Side-chain edits in a minibinder against ATP synthase subunit delta

An arginine stands out at this site on ATP synthase subunit delta from Methylobacterium radiotolerans, sharing a helix with a hydrophobic patch and several acidic residues. All structures and binding changes described here came from computation, not from experiment.

Target sequence: MAQNGSEAGPLVAGVAGRYASALFELARDERQVDAVAESLNQFDGLLKESADLRRLVRSPVFSAEEQEAAIGAVLDKAGIGGLAGNFIRLAASNRRLFALPDMIDAFRALVQDSKGIVRAQVRVAERPSDAVIEEIKASLRDIAKADVDVDLVVDPSLIGGLVVKMGSRMVDASLKTKLNGIRLAMRAAR

Starting 66-residue minibinder: DPPRRIFEKFKKQYREAGDDGEESEKKKEDVVDKLEIAYELLLYTGDSKKIERKLKRLYRIFSREL

The predicted pose of the binder on its target:
Amino acid sequence: MAQNGSEAGPLVAGVAGRYASALFELARDERQVDAVAESLNQFDGLLKESADLRRLVRSPVFSAEEQEAAIGAVLDKAGIGGLAGNFIRLAASNRRLFALPDMIDAFRALVQDSKGIVRAQVRVAERPSDAVIEEIKASLRDIAKADVDVDLVVDPSLIGGLVVKMGSRMVDASLKTKLNGIRLAMRAAR
Amino acid sequence: DPPRRIFEKFKKQYREAGDDGEESEKKKEDVVDKLEIAYELLLYTGDSKKIERKLKRLYRIFSREL
């Protein structure tokens, strides 16, 4: 679980963001953002499926040459080429392959931002019904004036209520009023 | 012209970082780092020696102007 992937460490957060931003600007300039995102998602799936690949990416025992050769073979076998494939090879040649999972997360966040999707974390004491979840999403969409990607986190240590953290700083003083509406919706559904 | 377009995008970000103290300087250094990564990636994706010469020239100009 990459609980604080983009915030895991100062070096990883900063490096991952810079690489992702560079990739995003090139992909946007060539109008292939979605294609690059799909290729990176494919690679991320391989990371989830293969302990050997995770070890290759994260372990300090491999030389840069070993990592670059091995990652190249993985990309060739998976058919991941183009800008996304070159990006992964560049990360390996620059000894930054360990940060690749965070780079993928950061790139995904840039893509969501470019589409006007706001990310929100909603922490609740116990999992609400699907109907309440949809009311929470609807309320957050109204607050953000945008599509919202909701990460629902159940935290039993909360003593009732709802905690919402939105990634955007665009939400203003009306946030308190709309959060009260969410709390009322949760109580009505109980 | 991808090298030129990328250069202009990061030059704009550099200017938008402003000239107010250490935070502005840190943002400018961040933009330069991103530009260098973008140039390296262009070298991987393009016809390398011609692009490399163009990128080194543009980077040199960018560093002087700023």

At the start, the binder's Asp30 and Asp33 formed salt bridges with that arginine, Arg18. Each mutant was made from, and compared with, the best design so far, called the parent.

1. K9Q/L41V left predicted binding about the same, so the parent stayed. In binder helix 1, Gln9 replaced salt bridges to target Glu25 and Asp29 with a hydrogen bond to Glu25, while removing a positive charge near target Arg28. In helix 2, the smaller Val41 still packed against target Leu26, Leu83 and Phe87 but no longer reached Leu23 or Leu90. Binder Arg5 gained a salt bridge to target Glu30, so gains and losses may have cancelled.

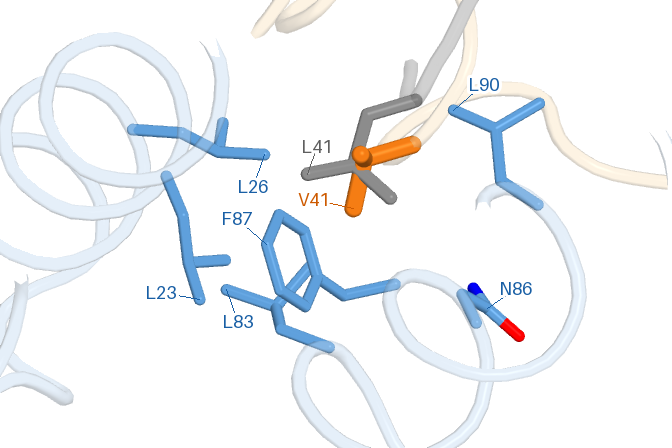
L41V is shown with the old side chain gray, the new one orange and target residues, including Leu23, Leu26 and Phe87, blue. In every panel, a dashed line is a polar contact in that particular model; the discussion ignores those that don't recur across predictions.

2. D30A/T45S was predicted to bind worse. In the parent's helix 2, Asp30 paired with target Arg18 and Thr45 rested against target Asn86. The mutant could not be placed reliably, but alanine's inability to form a salt bridge is a plausible cause.

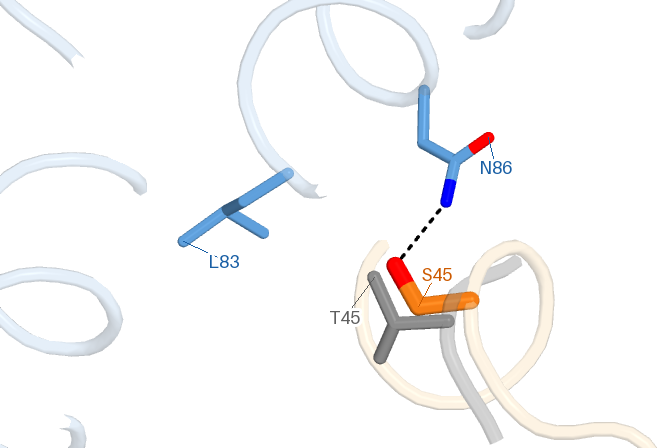
T45S is shown beside target Leu83 and Asn86.

3. With P2A/I6L, the modelled interaction got weaker. Position 2 of binder helix 1 only grazed the target before and after. Leu6 kept isoleucine's contacts with target Glu25 and Leu26 but lost Asp29, so the different branching may have fitted less well.

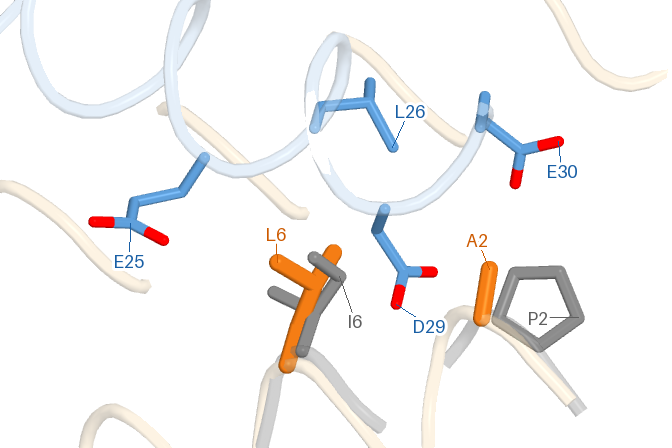
I6L and P2A appear with target Glu25, Leu26, Asp29 and Glu30.

4. K34D/T45Q was predicted to bind far more weakly. Binder Lys34 had lain against target Arg18 and Ser21, and Thr45 against target Asn86. No dependable structure emerged. Aspartate may be too short to replace lysine's packing, though the longer glutamine could also have contributed.

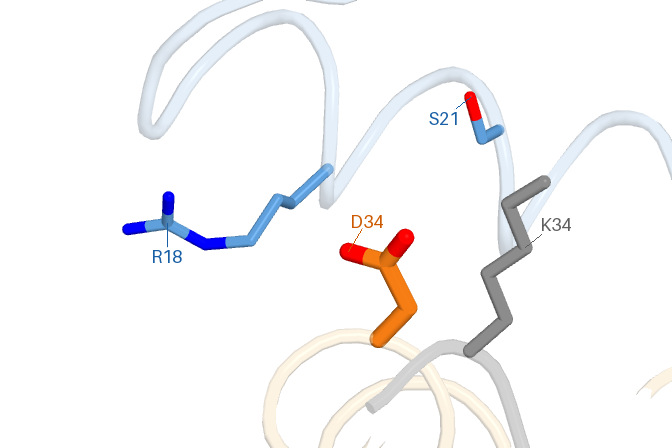
K34D is drawn with target Arg18 and Ser21.

5. P2A/T45S made little difference to predicted binding and was not kept. Binder Ala2 brushed target Asp29 as proline had, while Ser45, lacking threonine's methyl group, loosened the contact with target Asn86. This tolerance suggests that D30A and I6L drove the losses in mutants 2 and 3.

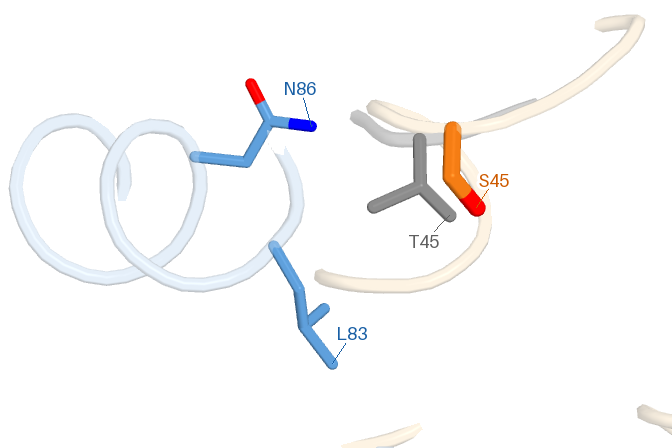
Target Leu83 and Asn86 are shown near T45S.

6. D33N/K34G made the modelled interaction much weaker. Both original helix 2 residues had touched target Arg18, Asp33 through a salt bridge. The new arrangement was uncertain, but asparagine lacks the charge for that bridge, and glycine both removes side-chain packing and tends to destabilize helices.

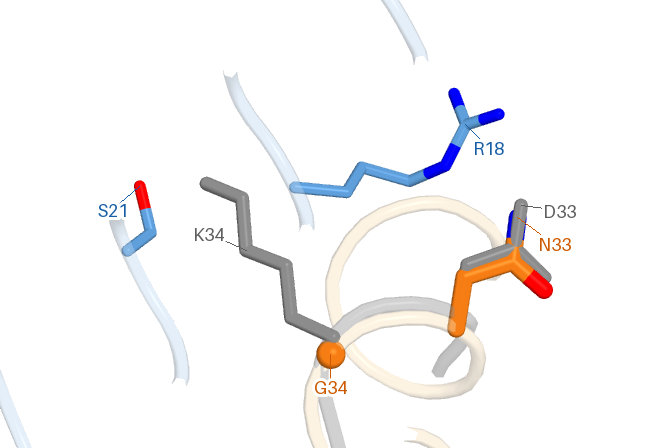
K34G and D33N are shown with target Arg18 and Ser21.

7. L42I/Y44W was predicted to bind more weakly. In binder helix 2, Leu42 had touched target Leu26, while Tyr44 hydrogen-bonded to target Glu68 and lay against Asn86, Arg89 and Leu90. Tryptophan is bulkier and lacks the hydroxyl, which may have mattered, though the mutant's contacts were unresolved.

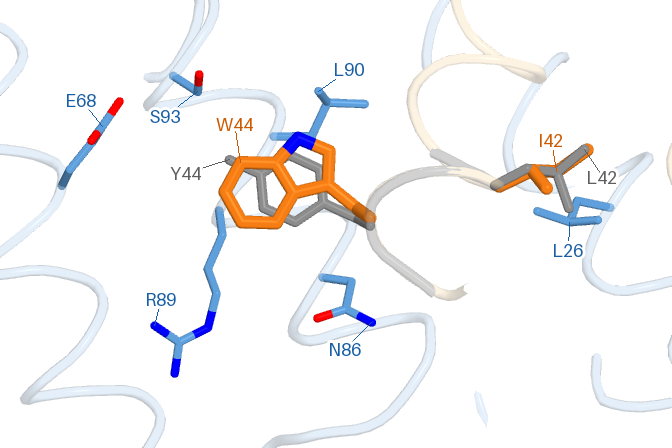
Y44W and L42I appear with target residues including Leu26, Glu68, Arg89 and Leu90.

8. For I37V/Y44L, predicted binding was worse. Ile37, in binder helix 2, had nestled against target Arg18, Tyr19 and Ala22. Valine offers less surface there, and Leu44 cannot hydrogen-bond to target Glu68 through its side chain. Either could explain the loss, and there was no trustworthy model to inspect.

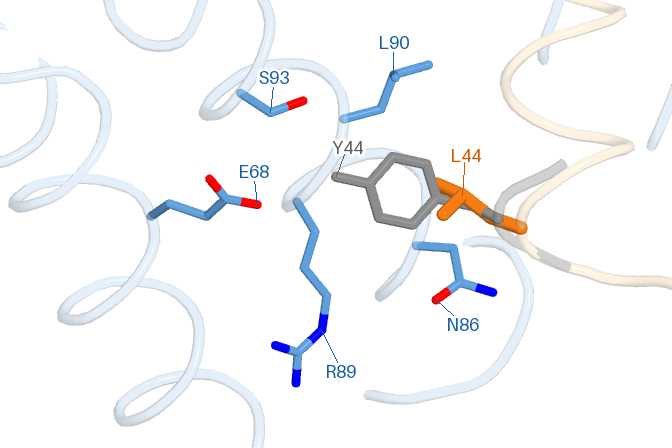
Y44L is drawn with target Glu68, Asn86, Arg89, Leu90 and Ser93.

9. I37V/L41S was predicted to bind far worse. Binder Leu41 had occupied a largely hydrophobic pocket including target Leu23, Leu26, Phe87 and Leu90. Although the mutant's placement was unclear, a small polar serine would probably leave that pocket underfilled, compounding any loss from shortening binder Ile37.

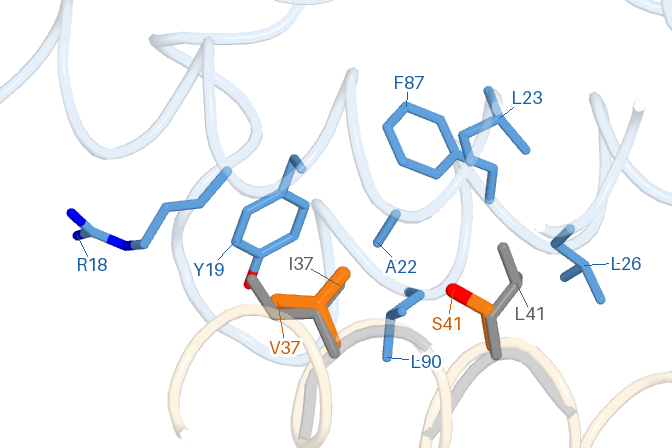
L41S and I37V are shown with target residues including Tyr19, Ala22, Leu23 and Phe87.

10. The modelled interaction got weaker with K34E/A38K. Binder Ala38 had made only glancing contact with target Ala22 and Leu26, a nonpolar spot that may not accommodate lysine. Glu34 might have been expected to attract target Arg18, but the pair brought no net benefit, and its contacts could not be established.

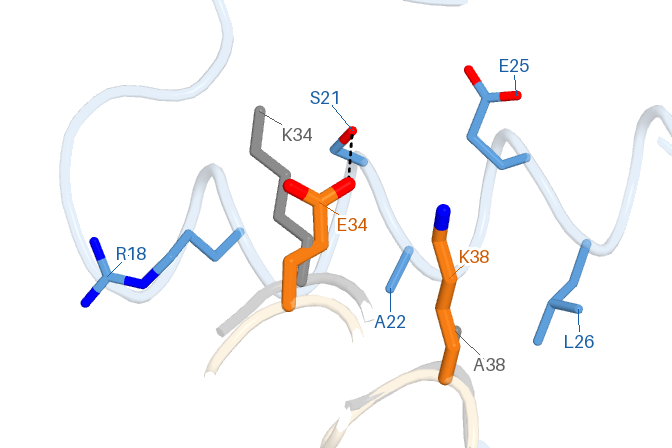
K34E and A38K appear with target Arg18, Ser21, Ala22, Glu25 and Leu26.

11. I6L/E23D was predicted to bind worse. Binder Glu23, in helix 2, had no consistent target contact, whereas Ile6 touched target Glu25, Leu26 and Asp29. The complex was not reliably modelled, but the parallel with mutant 3 casts suspicion on I6L.

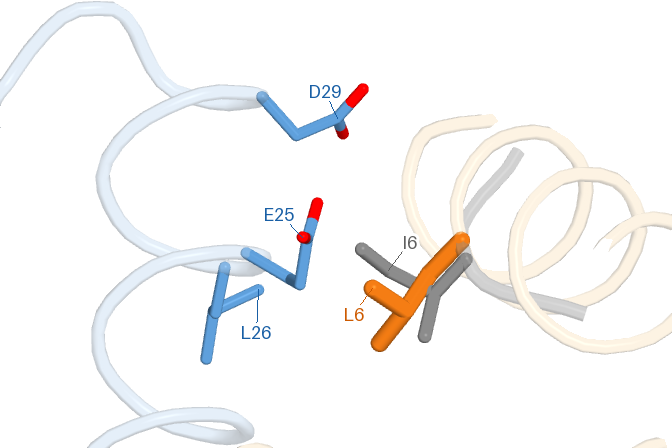
I6L is shown beside target Glu25, Leu26 and Asp29.

12. D19E/Y44R was predicted to bind more tightly and became the parent. Binder Arg44 preserved tyrosine's packing against target Asn86, Arg89 and Leu90, replaced the hydrogen bond to Glu68 with a salt bridge, and added a hydrogen bond to Ser93. Arginine's long stem and charged tip seem to suit this spot. Binder loop position 19 made no lasting target contact in either form, so Y44R is the likelier cause, though it was not tested alone.

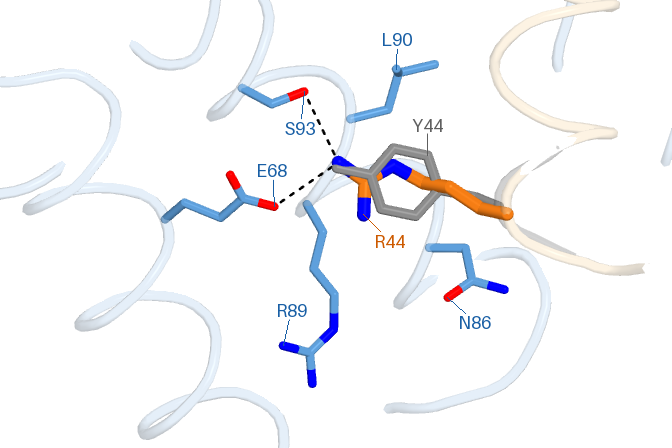
Y44R is drawn with target Glu68, Asn86, Arg89, Leu90 and Ser93.

13. I37L/L42K greatly weakened the modelled interaction relative to the new parent. No clear binding geometry was found. Leucine may fit less well than binder Ile37 against target Tyr19 and Ala22, and Lys42 introduced a charge where leucine had met target Leu26.

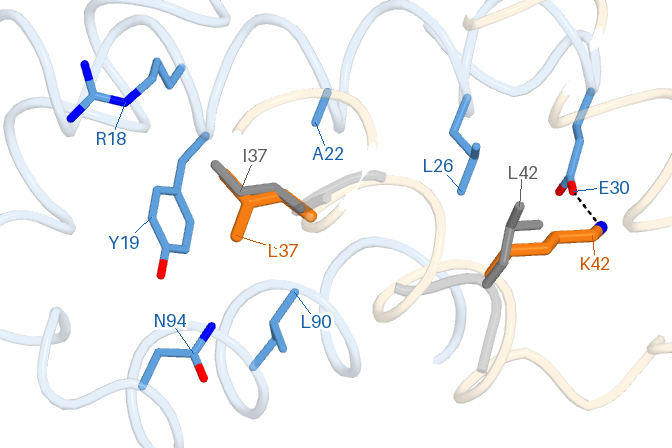
I37L and L42K appear with target residues including Arg18, Tyr19, Ala22 and Leu26.

14. I37Q/E40D was predicted to bind much more weakly. Glu40, in binder helix 2, had leaned on target Leu90 and hydrogen-bonded to Asn94. Aspartate may fall short of those partners, while Gln37 put a polar amide at a hydrophobic packing position. The mutant's own contacts remained uncertain.

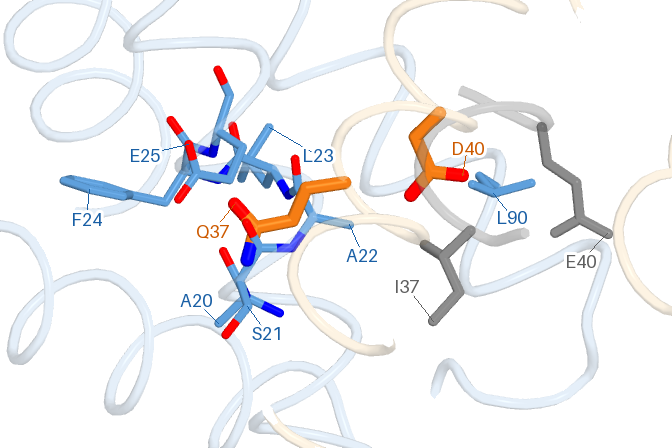
I37Q and E40D are shown with the mutant laid onto the parent's pose, with target residues including Ala22, Leu23 and Leu90.

15. With I6L/L41T, predicted binding was far worse. There was no convincing model of the complex, but threonine resembles the valine tolerated at binder position 41 in mutant 1, so its hydroxyl may be unwelcome beside target Leu26 and Phe87. The already suspect I6L could share the blame.

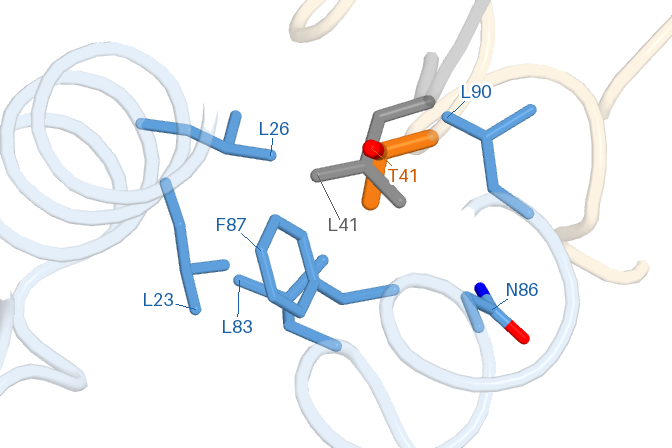
L41T is drawn with target Leu23, Leu26, Leu83, Asn86, Phe87 and Leu90.

16. K54A/I61V made the modelled interaction much stronger, and both edits were carried forward. Neither position, in binder helix 3, had steadily touched the target before. Now Val61 packed against target Glu25 and Ala54 grazed target Asp29. Binder Leu58 also met Glu25, and binder Arg57 formed a salt bridge with Asp29. Meanwhile, in helix 1, Arg5 let go of target Asp29 and Ile6 of target Leu26. The smaller side chains may have let helix 3 settle closer, but neither edit can be credited alone.

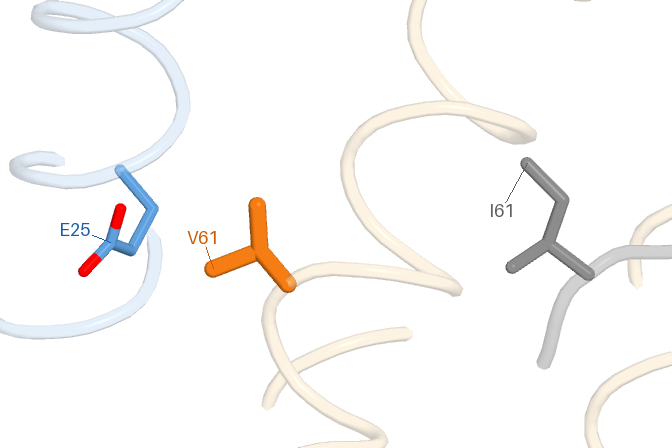
I61V is shown beside target Glu25, with the old binder laid onto the new pose.

17. E40Q/L41I left the modelled interaction essentially unchanged, and the parent was retained. Binder Gln40 kept the packing against target Leu90 and the hydrogen bond to Asn94, suggesting that reach matters more than charge. Ile41 held on to target Leu23, Leu26 and Phe87 while losing Asn86 and Leu90.

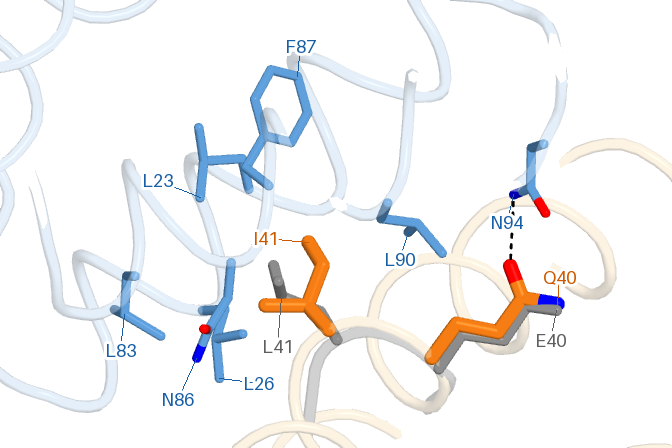
L41I and E40Q appear with target residues including Leu23, Leu26, Phe87, Leu90 and Asn94.

The best design overall was mutant 16, carrying D19E/Y44R/K54A/I61V, and it was predicted to bind far more tightly than the starting design.

Final sequence: DPPRRIFEKFKKQYREAGEDGEESEKKKEDVVDKLEIAYELLLRTGDSKKIERALKRLYRVFSREL

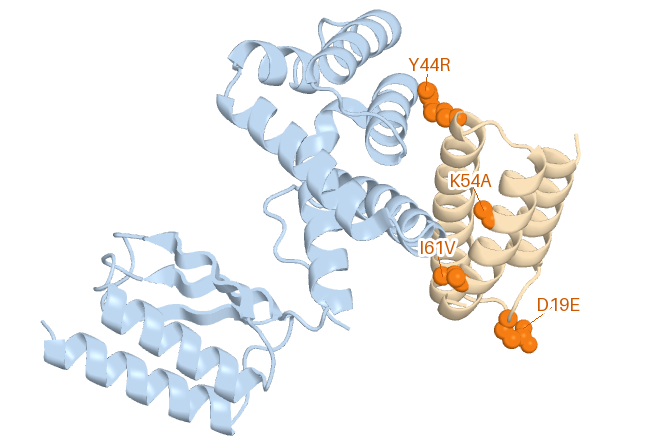
The whole final complex is shown with the target pale blue, the binder pale orange and the side chains that differ from the start as orange spheres.

For this target, the predictions favored a binder with a hydrophobic center on helix 2: Ile37 against target Tyr19 and Ala22, Leu42 against target Leu26, and Leu41 in the pocket lined by target Leu23, Leu26 and Phe87. Valine and isoleucine were tolerated at position 41 in the pairs tried. Around that center, they favored binder Asp30, Asp33 and Lys34 beside target Arg18, glutamate or glutamine at position 40 to reach target Asn94, and arginine at 44 to pair with target Glu68. On helix 3, smaller residues at 54 and 61 were favored together, with binder Arg57 meeting target Asp29 and binder Leu58, Val61 and Phe62 packing against target Glu25.

Since all edits came in pairs, the things to avoid are inferences. The predictions went against mutants with polar residues at binder position 41, lysine at 38 or 42, leucine at 6, a lost acid at 30 or 33, or any of the replacements tried for Lys34 and Ile37.